Interviewer: The target is a substrate binding domain-containing protein from Klebsiella variicola: MQRARTALDELSAASREVGDFAATPQGTLRVSLPVTFGRELIAPMFPDFLQAYPDIRLDAHFLDRRVDIVAEGFDAVIRLGNVRDSTLTGRELGAFRSQLIASPAYLQRYGEPTHPEQLAAHRCLGFTHHPDWPYWILENGREHIQVTPAGPLTTNISEALLTAVIRATGIALLPGWMVNQAVQCGELVRVLPDWRSAARVSVYALMPPDTLVPAKTRVFIDAVCQQLASSPLWQDELKR

The starting design is a 68-residue minibinder: SFKEFLLSLSFETLIALHKEVLAVFRQSLRENNPDGDDEAQIDKKAKQLLIEIRMENRDKNGPDVYIQ

Folding the sequences together gives this model.
Amino acid sequence: MQRARTALDELSAASREVGDFAATPQGTLRVSLPVTFGRELIAPMFPDFLQAYPDIRLDAHFLDRRVDIVAEGFDAVIRLGNVRDSTLTGRELGAFRSQLIASPAYLQRYGEPTHPEQLAAHRCLGFTHHPDWPYWILENGREHIQVTPAGPLTTNISEALLTAVIRATGIALLPGWMVNQAVQCGELVRVLPDWRSAARVSVYALMPPDTLVPAKTRVFIDAVCQQLASSPLWQDELKR
Amino acid sequence: SFKEFLLSLSFETLIALHKEVLAVFRQSLRENNPDGDDEAQIDKKAKQLLIEIRMENRDKNGPDVYIQ
């Protein structure tokens, strides 16, 4: 009984994999995305993606935690960080680093720092999930300098920092993809532009450990790659 | 080696031991001081060693998921 059930389960799985690979992309696609990165850089593609693939039902979850892709039933997970679990099928989509940002009004009032050591005299806004927290380790291609940010706001969500920085509350260390539009329109300026976070954050697409990737999952990952490749927010990040 | 020990620590533990690690680096540099560095130069070198080991420890032992 159990041997026959196992064989039927394997045949059913194999049939689905062949059909999914060869057929028009279809079915429920359950994905997990980072909250801010996913909303800002990936979610804008959803309308065009769903128009191109009308037989896909997208079930998108925005989560800022380690997701167990198998136990939680996800078809794909976009993750910021490093993949240390070799049992997962994964593909690196790119990487980014954070940059120092302030408003012109803040700098007019407090002066512009010309070296990272001067940040000790500034209102530095902290993001508690920064990779080097409670420190900023900054680099310019030649040297590394550690700063302990101190200021009126420390938070676990980087969007609150963006709002505060635009309102001249202080200097923050934020990803280029989050701030590039505000920099382009003059709401924000780069501070210490030769310096950036020493922490490189990788972006991965992870999939369950299967022999074949279903058509629905494949076209979604390809669409994410295409969205990032065409995004001014992301492409400006790569140039730094 | 001491560096191998530091690299075996969790990222959180290494941060918590900031002062202790820095003191060990300062003492090691005082005991092996071929350049004749003064205390300010020793402190600068010790801080640079701490930065380097923190970055290496973060890459090895830091969270594999960054929140953003």

Where do they meet?

Designer: The binder's second and third helices lie against the target's stretch from Pro131 to Ile137 and its strand at His144 to Gln146. The binder's tail runs past target Arg66 and Arg84 and ends near Phe127 and Trp177. All structures and outcomes here come from computation, not experiment.

Interviewer: Binder Gln68 hydrogen-bonds to target Ser158 and rests against Leu80, Phe127, Pro175, Trp177 and Met178. What happens to predicted binding in the Gln68→Phe variant?

Designer: It likely goes up. Phe68 gives up the Ser158 bond but adds target Phe96, Pro131 and Val201. This largely nonpolar pocket probably suits a ring better than an amide. The variant becomes the parent sequence.

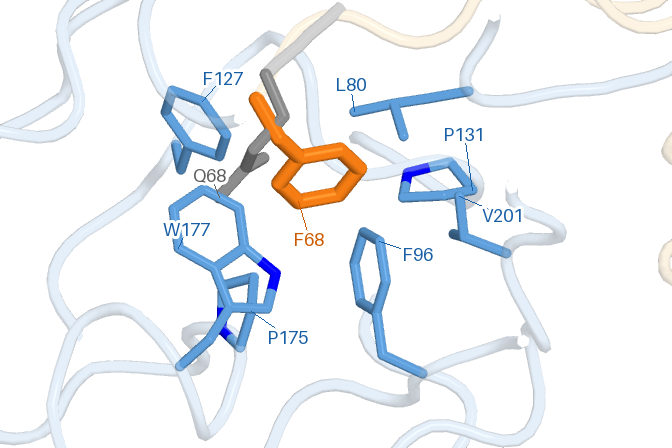
Gln68→Phe among target Leu80, Phe96, Phe127 and Trp177, with the old side chain gray, the new one orange and target residues blue. Only one of the repeated predictions is pictured each time, with dashes for its possible hydrogen bonds; the discussion ignores those that don't recur across predictions.

Interviewer: Binder Met55 touches target Ile137 and His144, Gly62 makes a backbone bond to target Arg84, and Ile67 meets target Asp64 and His129. Does Met55→Gln/Gly62→Gln/Ile67→Thr raise, lower or preserve binding?

Designer: It lowers predicted binding sharply, and no reliable bound arrangement emerges. Losing two nonpolar side chains and a flexible glycine could all matter, but their effects can't be separated.

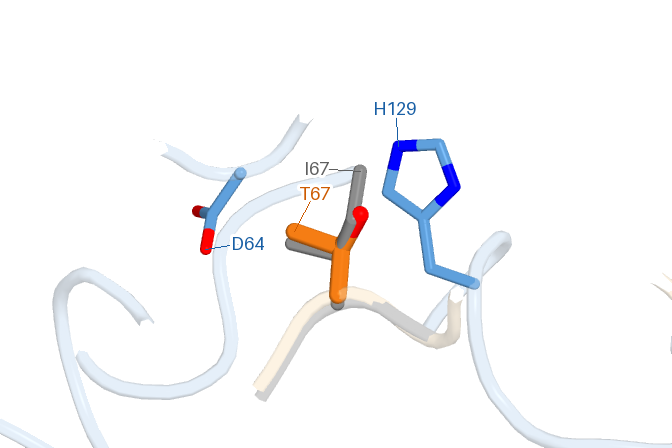
Ile67→Thr beside target Asp64 and His129.

Interviewer: Binder Phe11 leans on target Asp132. Is the Phe11→His variant expected to hold on more tightly?

Designer: Seemingly not; its predicted grip stays similar. His11 only grazes target Pro131, which suggests that the phenyl ring contributes little.

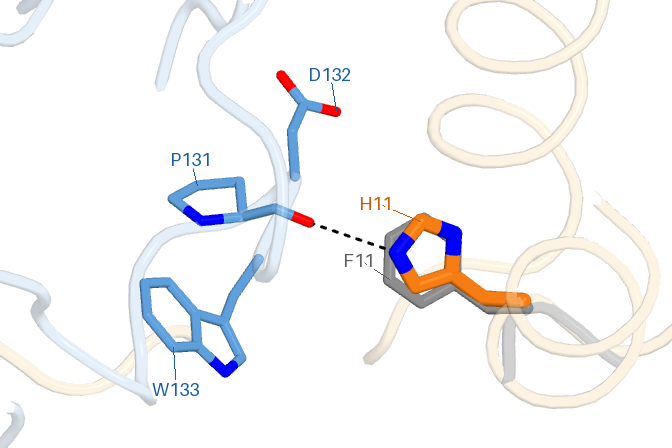
Phe11→His near target Pro131, Asp132 and Trp133.

Interviewer: Binder Leu50 has no lasting contact, while Arg54 touches target Tyr135 and Ile137 and bonds to Gln146. Would Leu50→Trp/Arg54→Trp make binding worse or better?

Designer: Better, by prediction. Trp50 reaches Tyr135 and takes over the Gln146 bond. Trp54 covers Tyr135 and Ile137 and bonds to target Asp132, while binder His18 also engages Tyr135. Broader coverage plausibly helps, though neither tryptophan can be credited alone. Both enter the parent sequence.

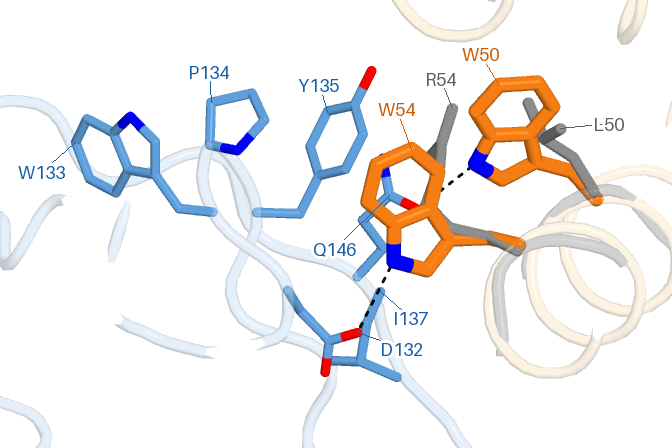
Leu50→Trp/Arg54→Trp with target Asp132, Tyr135, Ile137 and Gln146.

Interviewer: Binder Ile67 still sits against target Asp64 and His129. Is the Ile67→Pro variant predicted to bind weaker than the parent sequence, or stronger?

Designer: Probably neither; the predictions are roughly equal. Proline keeps both contacts, so the tail apparently tolerates its rigidity. The parent sequence keeps isoleucine.

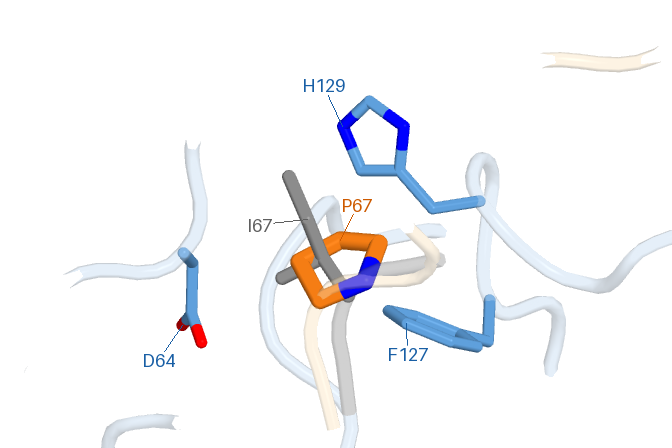
Ile67→Pro beside target Asp64, Phe127 and His129.

Interviewer: Binder His18 bonds to target Tyr135, Asn57 has no regular partner, and Asp59's backbone bonds to target Arg84. What is the net effect of His18→Gln/Asn57→Asp/Asp59→Arg?

Designer: No net effect is predicted, and none of the three is kept. Gln18 preserves the Tyr135 bond, Asp57 stays unengaged, and Arg59 makes the same backbone bond, which needs no particular side chain.

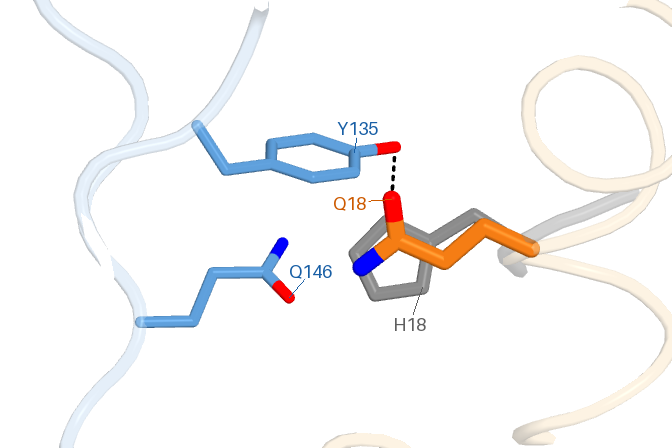
His18→Gln near target Tyr135 and Gln146.

Interviewer: Binder Ile15 rests on target Pro134 and Tyr135. What happens to predicted binding with Ile15→Val?

Designer: It likely stays put. Valine reaches both residues, so isoleucine's extra carbon seems dispensable.

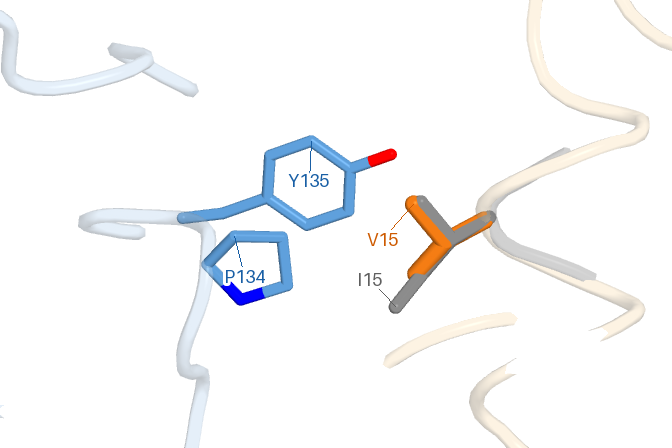
Ile15→Val against target Pro134 and Tyr135.

Interviewer: Binder Gln41, in the third helix, makes no consistent target contact. Does Gln41→Glu raise, lower or preserve binding?

Designer: It preserves predicted binding. Glu41 finds no partner either, and its charge is presumably too distant to matter.

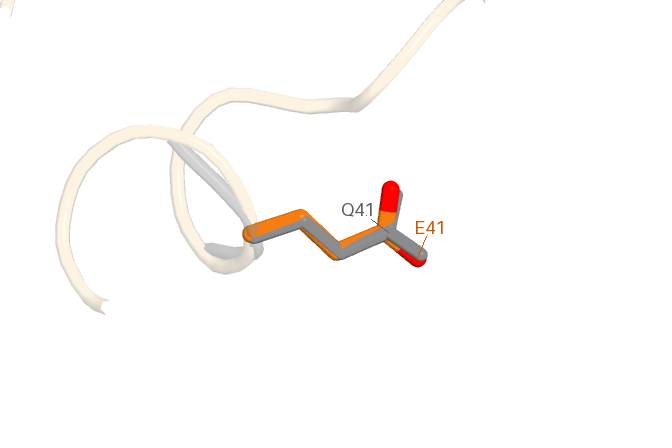
Gln41→Glu, with no target residue close enough to draw.

Interviewer: Binder Asp64 forms salt bridges with target Arg66 and Arg84. Binder Tyr66 pairs backbones with target Leu80 and touches Gly81, Pro131 and Val201. Is the Asp64→Leu/Tyr66→Lys variant expected to hold on more tightly?

Designer: Seemingly not; its modelled grip loosens greatly. The binder shifts, and both new residues merely brush the target. Removing an acid and adding a positive charge near those arginines probably unseats the tail.

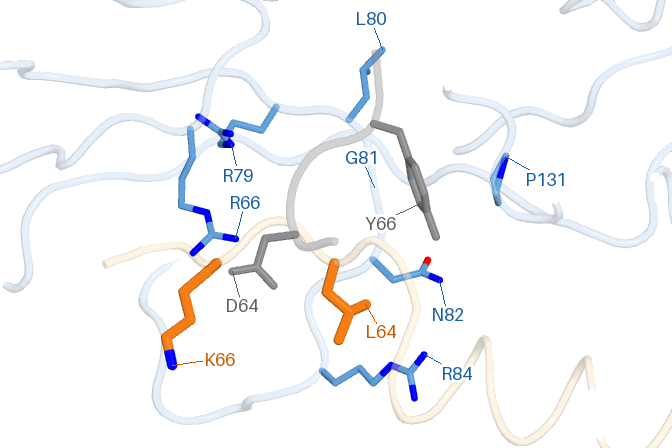
Asp64→Leu/Tyr66→Lys near target Arg66, Leu80, Asn82 and Arg84.

Interviewer: Besides Ile15 on target Pro134 and Tyr135, the binder has Arg58, which touches target Pro131 and Ala199 and forms a salt bridge with Asp132. Would Ile15→Met/Arg58→Glu be worse or better?

Designer: Far worse, by prediction. Met15 retains its partners, but Glu58 puts a negative charge beside Asp132. Repulsion replacing attraction is the likelier cause, although that mutation isn't isolated.

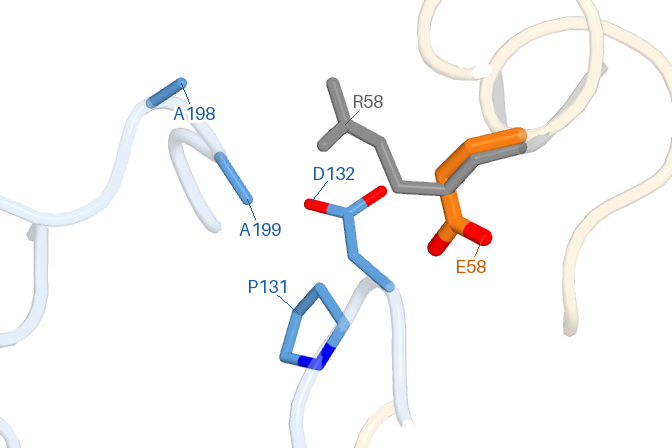
Arg58→Glu near target Pro131, Asp132 and Ala199.

Interviewer: Binder Phe11 now lacks a steady contact, Trp54 meets target Asp132, Tyr135 and Ile137, and Ile67 meets target Asp64 and His129. Is the Phe11→Gln/Trp54→Met/Ile67→Pro variant predicted to bind weaker or stronger?

Designer: Stronger, the predictions suggest. Gln11 bonds to target Pro131's backbone, Met54 keeps Tyr135 and Ile137, and Pro67 adds target Phe127. Proline alone made little difference, so the gain may come from the other two or from the combination. All three join the parent sequence.

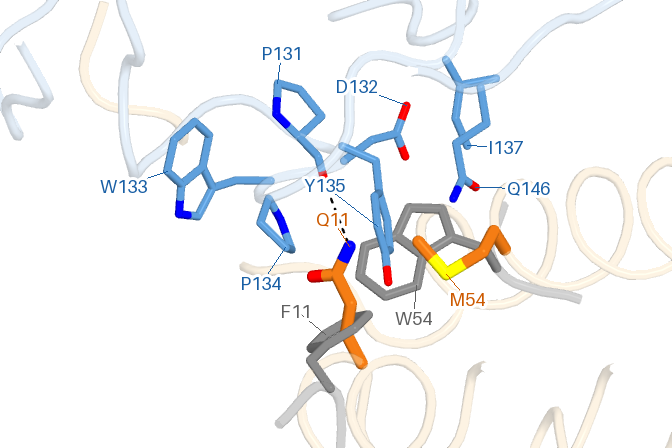
Phe11→Gln/Trp54→Met with target Pro131, Asp132, Tyr135 and Ile137.

Interviewer: Binder Ile51 lies along target His144 to Gln146, Lys60's backbone bonds to target Arg84, and Phe68 fills the nonpolar pocket. What is the net effect of Ile51→Val/Lys60→Glu/Phe68→Gln?

Designer: A large net loss in predicted binding. Val51 loses target Ile145, and Glu60 keeps the backbone bond. Gln68 regains hydrogen bonds, including to target Ser158, but loses Leu80 and Phe96. That fits the pocket's earlier preference for a ring, though the other mutations may contribute.

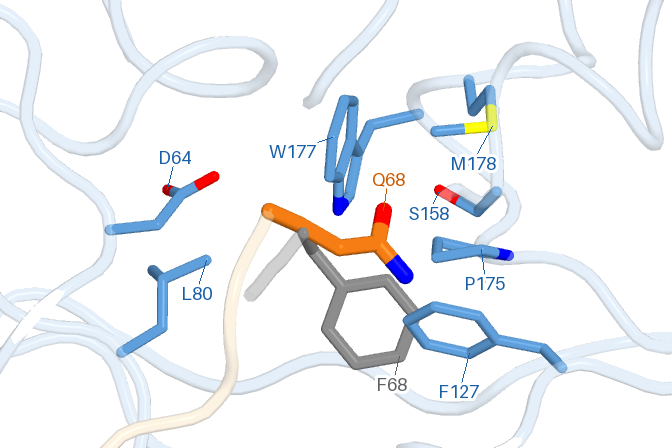
Phe68→Gln among target Leu80, Phe127, Ser158 and Trp177.

Interviewer: Binder Met55 touches target Ile137 and His144, and binder Asp64 bridges the two target arginines. What happens with Met55→Leu/Asp64→Trp?

Designer: Predicted binding goes down steeply. Leu55 loses Ile137, and Trp64 keeps only a backbone bond to target Asn82. The missing salt bridges are again suspect, but Leu55 may share the blame.

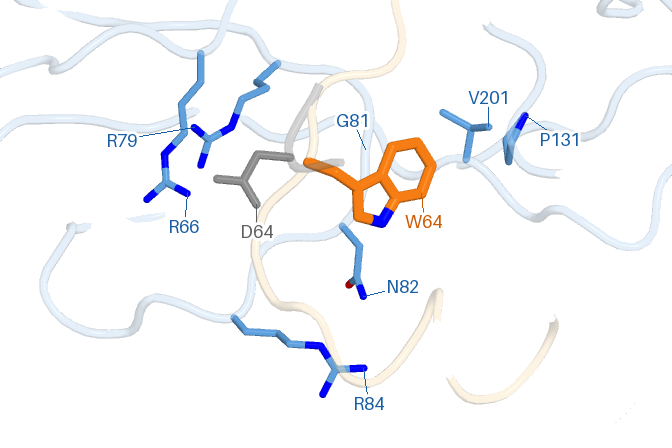
Asp64→Trp near target Arg66, Asn82 and Arg84.

Interviewer: Binder Met54 rests on target Tyr135 and Ile137. Does Met54→Phe raise, lower or preserve binding?

Designer: It lowers predicted binding. Phe54 keeps both contacts and adds target Asp132, while binder His18 stops packing against Tyr135. The contacts don't clearly explain the loss; perhaps flexible methionine fits this spot better than a rigid ring.

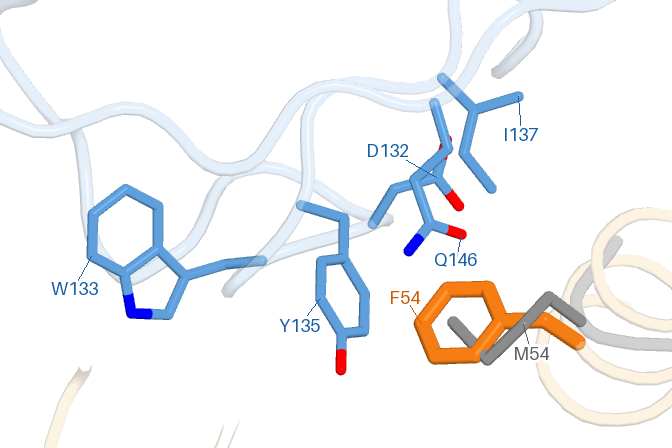
Met54→Phe beside target Asp132, Tyr135 and Ile137.

Interviewer: Binder Tyr66 lies against target Gly81, Pro131 and Val201, and Pro67 against target Asp64, Phe127 and His129. Is the Tyr66→Glu/Pro67→Phe variant expected to hold on more tightly?

Designer: Seemingly not; its predicted grip loosens greatly. Glu66 loses Gly81 and Pro131, Phe67 trades Phe127 for target Arg65, and binder Ile15 leaves its partners. A charged side chain probably replaces tyrosine's flat surface poorly, though Phe67 could also be responsible.

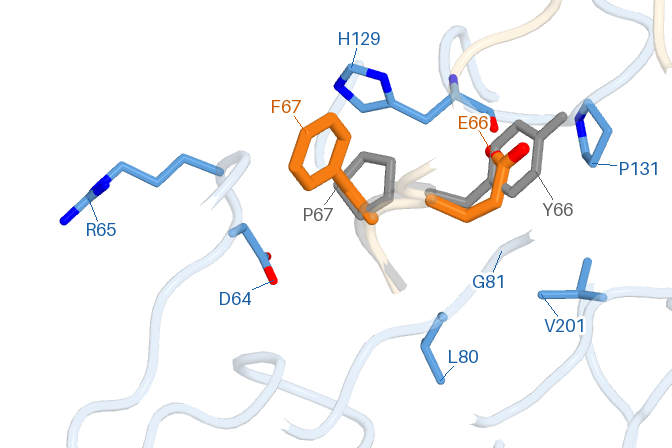
Tyr66→Glu/Pro67→Phe near target Leu80, His129, Pro131 and Val201.

Interviewer: Which design comes out best?

Designer: The one carrying Phe11→Gln/Leu50→Trp/Arg54→Met/Ile67→Pro/Gln68→Phe. It is predicted to bind far better than the start, with a confidently modelled interface: SFKEFLLSLSQETLIALHKEVLAVFRQSLRENNPDGDDEAQIDKKAKQLWIEIMMENRDKNGPDVYPF

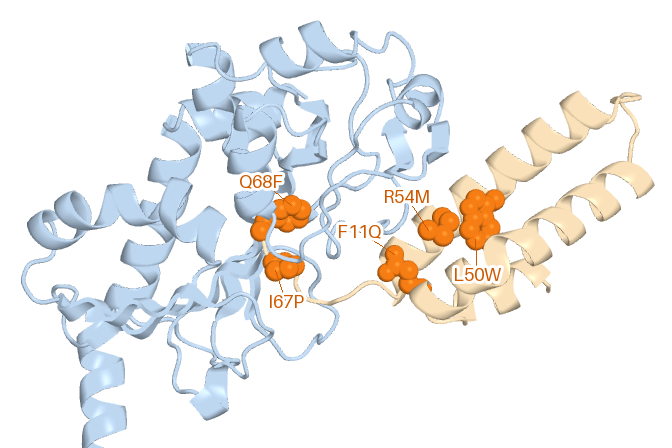
The final complex, with the target pale blue, the binder pale orange and the side chains that differ from the start as orange spheres.

Interviewer: So what does this target want from a binder?

Designer: The predictions favor phenylalanine at binder position 68, in the pocket lined by target Leu80, Phe96, Phe127 and Trp177. They also favor an acid at 64 facing target Arg66 and Arg84, tyrosine at 66, and arginine at 58 facing target Asp132, although these three were only changed alongside other mutations.

On the helices, they favor nonpolar side chains at binder positions 15, 51, 54 and 55, covering target Pro134, Tyr135, Ile137 and His144, with methionine preferred to phenylalanine at 54. Gln11 and Trp50 add hydrogen bonds, and positions 18, 41, 57 and 59 appear tolerant. The changes to avoid are those seen in variants with large predicted losses, above all a charge at 66, an acid at 58, or losing the acid at 64 or the ring at 68.